User: What is the target, and where is its binding site?

Model: It is a glutathione transferase from a protostome, possibly just one domain. The site spans a helix, the following loop and neighbouring strands.

User: Here is the target: MEYKFYYFPGRGLGEIARQIFALAGVHYEDIRVTQDKWPEIKPLMPFEQMPVLEVDGQQIPQSLAIARYLARKYGILI

And the starting nanobody: QVQLVESGGGLVQPGRSLRLSCAASGYTSSFPFMAWYRQAPGKQRELVASINSEGRTLYADSVKGRFTISRDNGKNTVYLQMNSLKPEDTAVYYCNVLLEKYWGQGTQVTVSS

Folding the sequences together gives this model.
Amino acid sequence: MEYKFYYFPGRGLGEIARQIFALAGVHYEDIRVTQDKWPEIKPLMPFEQMPVLEVDGQQIPQSLAIARYLARKYGILI
Amino acid sequence: QVQLVESGGGLVQPGRSLRLSCAASGYTSSFPFMAWYRQAPGKQRELVASINSEGRTLYADSVKGRFTISRDNGKNTVYLQMNSLKPEDTAVYYCNVLLEKYWGQGTQVTVSS
Repeated sequence: MEYKFYYFPGRGLGEIARQIFALAGVHYEDIRVTQDKWPEIKPLMPFEQMPVLEVDGQQIPQSLAIARYLARKYGILI
Repeated sequence: QVQLVESGGGLVQPGRSLRLSCAASGYTSSFPFMAWYRQAPGKQRELVASINSEGRTLYADSVKGRFTISRDNGKNTVYLQMNSLKPEDTAVYYCNVLLEKYWGQGTQVTVSS
């Protein structure tokens, strides 16, 4: 599995997914989109929002859906 | 280290076509975002087109309907098909990976009237 996780550098809506990756000991590419870069990236995101998880090139938008996907896959109760 | 190499530029007559390529190396997975910029003499570099890993695109208004960006994720290569070229498209064209500061050397496109 190749994971890319897109969110701002701060905690916020991305924190749950990052915590699940850490608890599961699963490697992922943490792509932190700074505020100055966000206007160029926003039109290219599903629903023009973050967070987004990319799994082998397939994008999963929305923080709750991402958390549910990872929690089910790695057996973590949330 | 990431390296970007643009190619495909040249001198063409108005109304003709060119296809630019940019090969990226030094990165083991696909880049999330790839883009083409251009810079005409005495002007600031401007975004021409961008594309994400799923193929979602964005174009500058000045090139919509004439230019098409595409990519090959297996090769980390981005393309720009430039149709119906105009003298105002004359510039050095650069590729970029949006989230990183890496730039290629650029490729010159000259559209002579």

Model: Every structure and binding outcome here comes from prediction, not measurement. Numbering runs sequentially along each chain, without an antibody scheme, and substitutions are always in the binder. Each mutant is compared with the best design so far, the reference. Initially that is the starting nanobody, which has no reliable placement on the target.

User: Before I order Tyr27Glu, Phe33Val and Leu98Glu, do they hurt binding?

Model: Yes, predicted binding suffers. These CDR1 and CDR3 changes remove hydrophobic bulk and add negative charge, but neither design docks convincingly, so contacts cannot explain the decline.

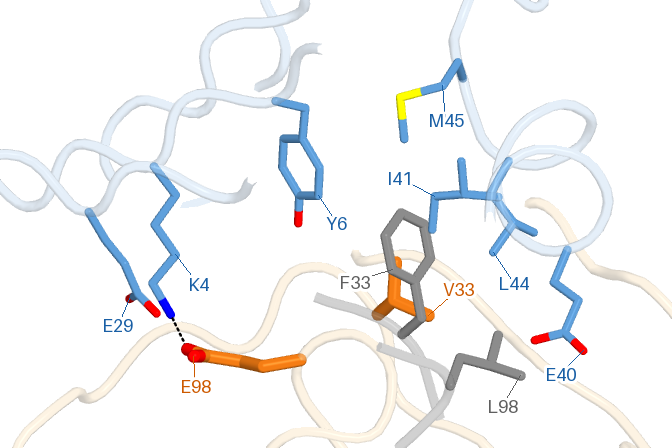
Phe33Val and Leu98Glu near target Tyr6, Glu40 and Ile41, with old side chains gray, new ones orange and target residues blue. Throughout, dashed lines are the polar contacts of just the one model drawn; the text counts only contacts that most of the models share.

User: If we introduce Tyr27Ala, Leu98Ile and Lys101Asp, should the binder improve?

Model: Yes, a large improvement is expected, and this mutant becomes the reference. Binder Ile98 packs against target Glu40 and Ile41 and makes a backbone hydrogen bond to target Lys37. Binder Asp101 forms a salt bridge with that lysine, which the old Lys101 might repel. Binder Ala27 makes no lasting contact, though no substitution can be credited alone.

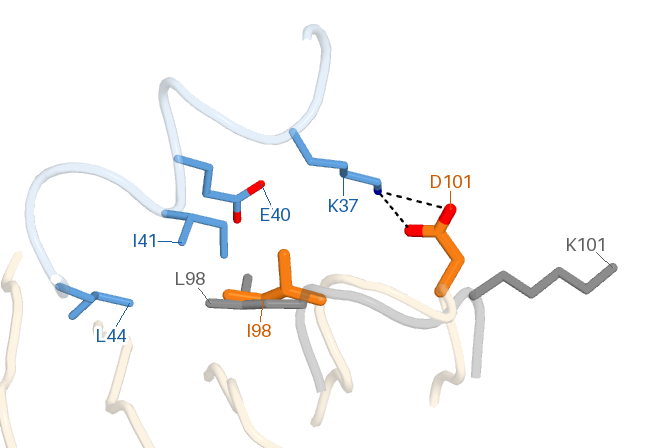
Leu98Ile and Lys101Asp beside target Lys37, Glu40 and Ile41.

User: Are Ser29Gln, Ser30Asn and Pro32Arg bad news for binding?

Model: Yes, the prediction is worse. In CDR1, the serines' hydrogen bonds to target Glu29 and Lys4 disappear, as does the proline's packing against target Tyr6 and Ile31. The arginine gains a salt bridge with target Glu54, apparently too little compensation.

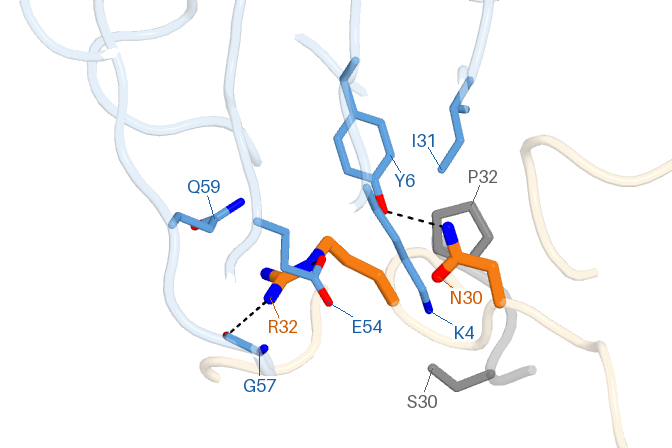
Pro32Arg and Ser30Asn with target Lys4, Tyr6, Ile31 and Glu54.

User: Say what Arg56Met, Thr57Leu, Leu58Val and Leu99Phe do to the interaction.

Model: They loosen it greatly in the model, leaving no dependable pose. In the reference, binder residues 56 to 58 lie along target Pro43, Leu44 and Met45, while binder Leu99 nestles against target Val33, Lys37 and Ile41. A phenyl ring may fit poorly there.

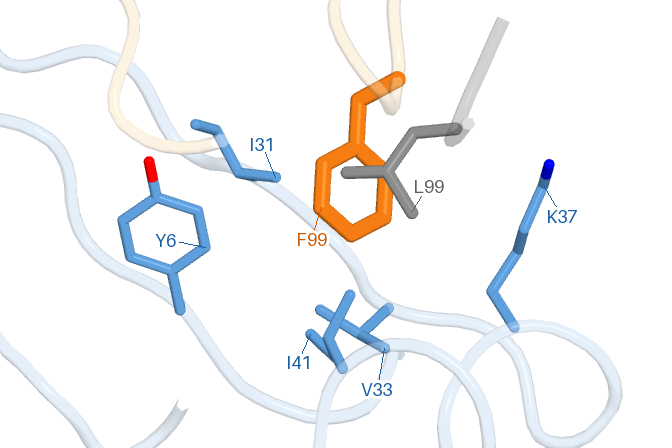
Leu99Phe among target Val33, Lys37 and Ile41.

User: Would ordering Ser53Val, Arg56Asn and Ile98Leu cost me binding?

Model: Yes, predicted binding suffers badly, and the placement becomes uncertain. Valine cannot make binder Ser53's hydrogen bonds to target Tyr6 and Glu54. Restoring leucine also changes the branching at binder position 98, possibly spoiling its fit against the helix.

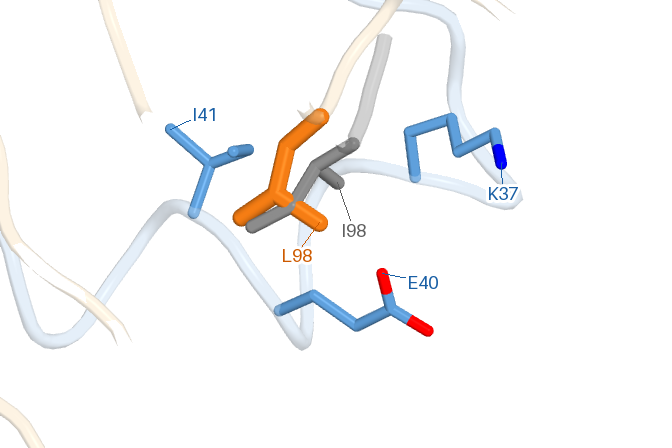
Ile98Leu beside target Lys37, Glu40 and Ile41.

User: Should we expect improvement from Ser29His, Glu54Leu and Ile98Asp?

Model: No, expect a steep decline, with no credible docking. Aspartate would put negative charge where binder Ile98 meets target Glu40 and Ile41. The hydrogen bonds from binder Ser29 to target Glu29, and from binder Glu54 to the target Gln59 backbone, are also at risk.

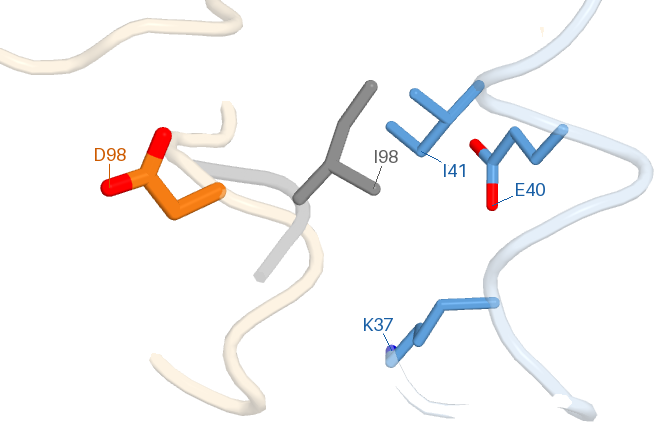
Ile98Asp laid onto the reference pose, near target Glu40 and Ile41.

User: Do Ser30Thr, Glu54Gln and Leu58Asp spell trouble for binding?

Model: No, the prediction improves, and all three carry forward. Binder Gln54 hydrogen-bonds to target Glu54 and the target Gly57 backbone, replacing the bond to target Gln59. Removing a negative charge near the target's glutamate plausibly helps. Binder Asp58 keeps the packing against target Pro43, while binder residues 30 and 53 lose their hydrogen bonds.

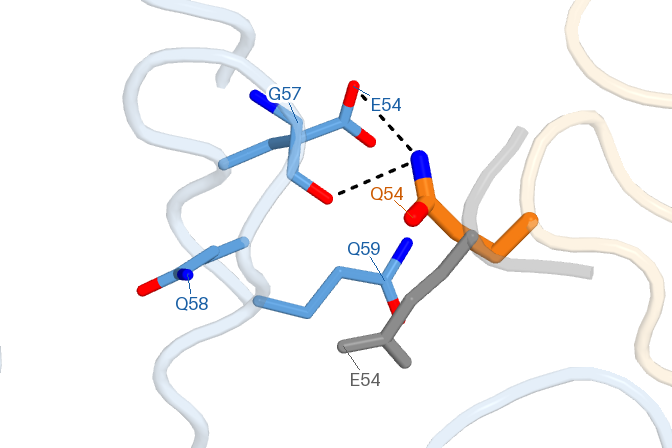
Binder Glu54Gln with target Glu54, Gly57 and Gln59.

User: What do Ser53Tyr, Asp58Glu and Leu99Ala do to the interaction?

Model: They are predicted to loosen it sharply, and no trustworthy pose remains. Alanine probably cannot reach target Val33 and Ile41 as binder Leu99 does, and tyrosine may crowd the space beside target Tyr6.

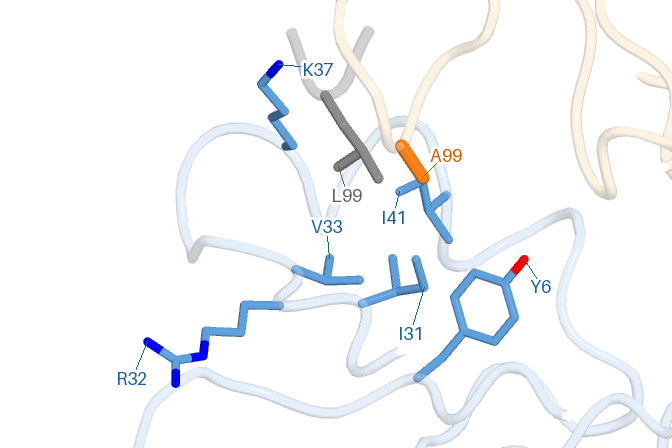
Leu99Ala near target Tyr6, Val33 and Ile41.

User: Before I order Phe33Met, Ser50Thr, Ile51Phe and Asp101Thr, do they hurt?

Model: Yes, modelled binding suffers severely, without a settled placement. The mutant gives up the aromatic ring lying against target Tyr6, Ile41, Leu44 and Met45, and the charge pairing with target Lys37. Either loss could matter, as could added bulk near target Leu44.

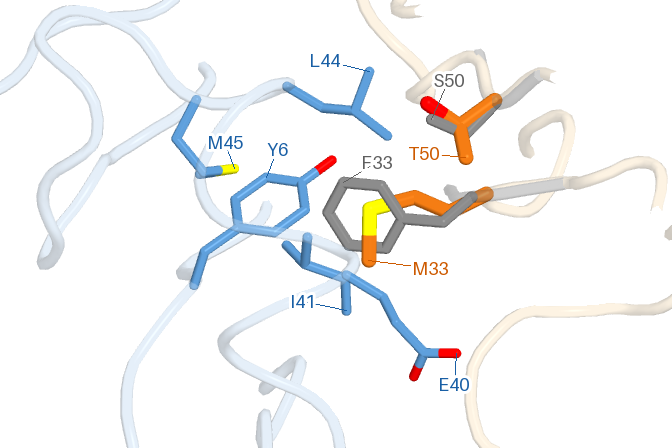
Phe33Met and Ser50Thr laid onto the reference pose, near target Tyr6, Ile41 and Leu44.

User: If we introduce Ser50Asp, Ile51Asn and Arg56Pro, should binding improve?

Model: No, expect a large decline and no clear pose. Aspartate would press a charge against hydrophobic target Leu44. Proline may distort CDR2, and cannot donate binder Arg56's hydrogen bond to the target Pro43 backbone.

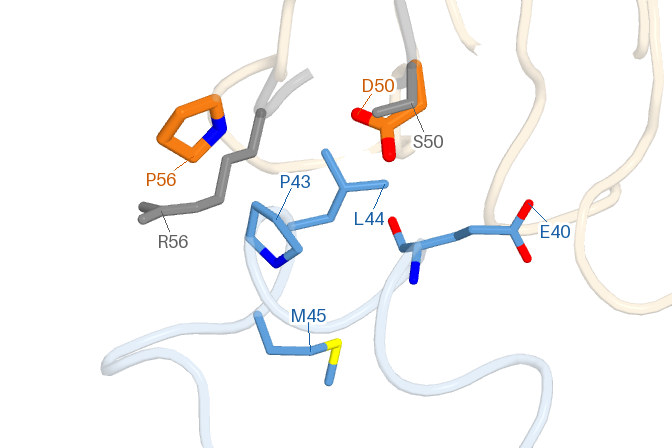
Ser50Asp and Arg56Pro laid onto the reference pose, beside target Pro43 and Leu44.

User: Are Phe33Thr, Thr57Arg and Asp58Gly bad news?

Model: Yes, very bad news for predicted binding, and the docking is unreliable. Threonine is probably too small and polar to cover the patch under binder Phe33, while glycine leaves no side chain against target Pro43.

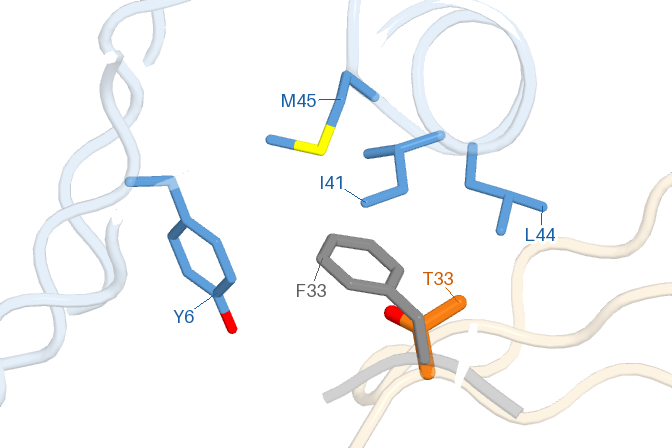
Phe33Thr laid onto the reference pose, among target Tyr6, Ile41, Leu44 and Met45.

User: Say what Asn52Ser, Gln54Ala, Arg56Ile and Asp58Lys do to the interaction.

Model: They tighten it in the model, making this mutant the reference. Binder Ile56 packs against target Leu44, Met45 and Pro46, whereas arginine packs only against the first. Binder Ala54 and Lys58 keep touching target Gln59 and Pro43, respectively. Hydrogen bonds from binder positions 52, 54 and 56 vanish, suggesting that broader hydrophobic packing outweighs them.

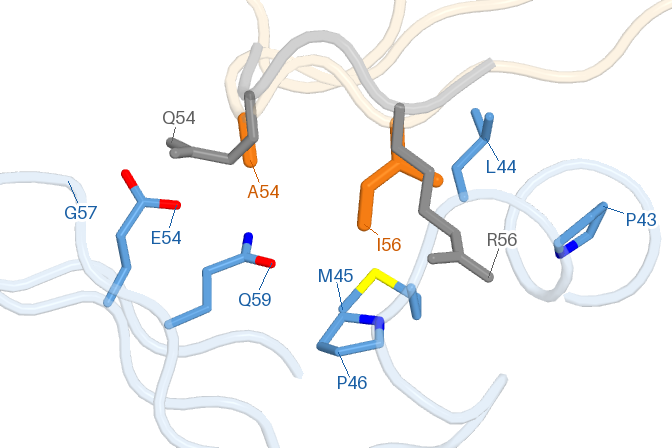
Arg56Ile and Gln54Ala with target Leu44, Met45, Pro46 and Gln59.

User: Before Ser53Lys, Ile56Val and Ile98Val go on the order sheet, do they hurt binding?

Model: Yes, predicted binding suffers greatly. Binder Val98 keeps isoleucine's contacts, but the shorter binder Val56 no longer reaches target Met45 or Pro46. Binder Lys53 forms a salt bridge with target Glu54 yet sits near the like charge of target Lys4. Binder Pro32, Ser50 and Ala54 also lose packing.

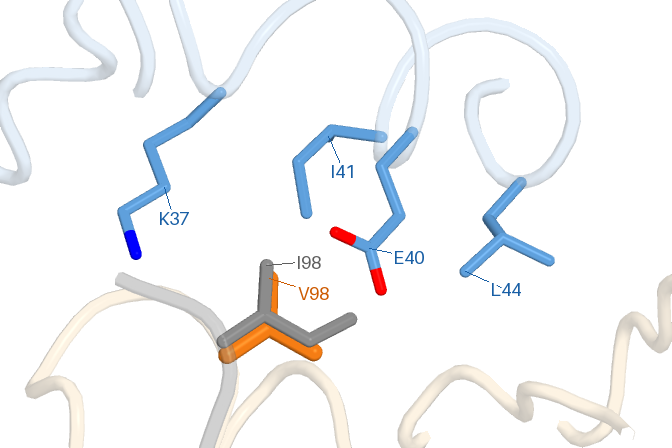
Ile98Val beside target Lys37, Glu40 and Ile41.

User: Should Phe33Gly, Ser53Arg and Asp101Glu improve the binder?

Model: No, expect a steep decline, with no convincing placement. Glycine removes the ring from the hydrophobic patch, and arginine may be repelled by target Lys4. Glutamate keeps the charge facing target Lys37 but changes its reach.

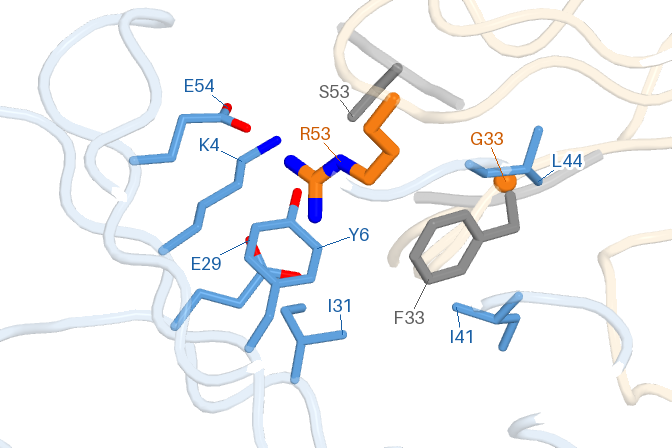
Phe33Gly and Ser53Arg laid onto the reference pose, near target Lys4, Tyr6 and Leu44.

User: Are Ser50His, Ala54Val and Ile98Trp bad news for binding?

Model: Yes, predicted binding declines. Histidine and valine add contacts, but tryptophan loses the backbone hydrogen bond to target Lys37 and the packing against target Glu40. Binder Ile56 also loses target Met45 and Pro46, and binder Leu99 loses target Val33, so the extra bulk may shift the interface.

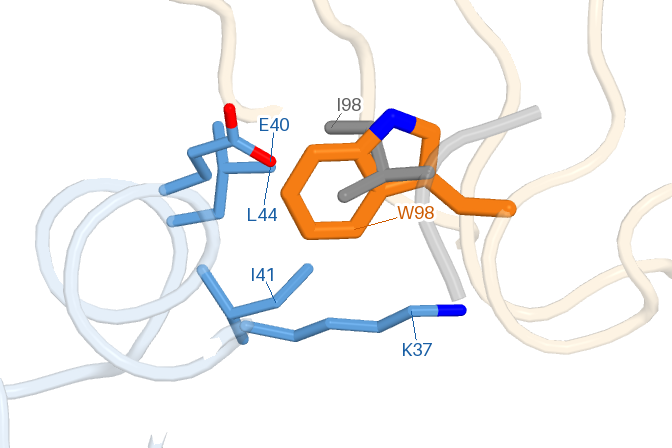
Ile98Trp near target Lys37, Glu40 and Ile41.

User: What do Phe33Ile, Ser50Phe and Thr57Asn do to the interaction?

Model: They are expected to loosen it greatly, leaving the pose unresolved. Isoleucine is hydrophobic but lacks binder Phe33's flat face, and phenylalanine may be too large where binder Ser50 meets target Leu44.

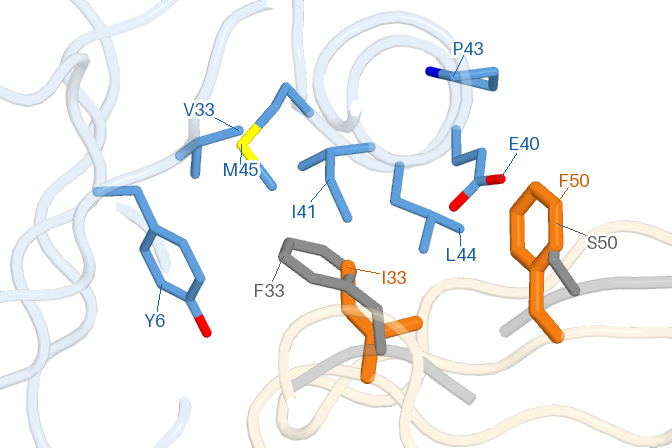
Phe33Ile and Ser50Phe with target Tyr6, Ile41, Leu44 and Met45.

User: Which design is best overall?

Model: The mutant carrying Tyr27Ala, Ser30Thr, Asn52Ser, Glu54Ala, Arg56Ile, Leu58Lys, Leu98Ile and Lys101Asp. Its predicted binding is far better than the starting nanobody's, with moderate confidence in the interface.

Its sequence is: QVQLVESGGGLVQPGRSLRLSCAASGATSTFPFMAWYRQAPGKQRELVASISSAGITKYADSVKGRFTISRDNGKNTVYLQMNSLKPEDTAVYYCNVILEDYWGQGTQVTVSS

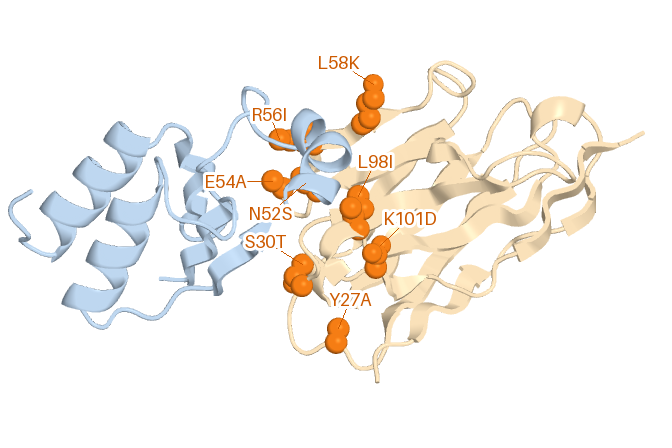
The final complex, with the target pale blue, the binder pale orange and side chains that differ from the start as orange spheres.

User: What does this target want from a binder?

Model: The predictions favor hydrophobic coverage of target Ile41, Leu44, Met45 and their neighbours, supplied by the binder's aromatic Phe33 and aliphatic Ile56, Ile98 and Leu99. Around these, binder Pro32 rests against target Ile31, binder Asp101 pairs with target Lys37, and the binder's framework Tyr37 hydrogen-bonds to target Glu40.

In the binder, they also favor small side chains at positions 50 and 53 and an uncharged one at 54, while 58 accepts either charge. Because the substitutions come in groups, each preference is an inference. The predictions argue against removing the ring at 33, shortening 56 or 99, crowding 50 or 53, and placing negative charge or a large ring at 98.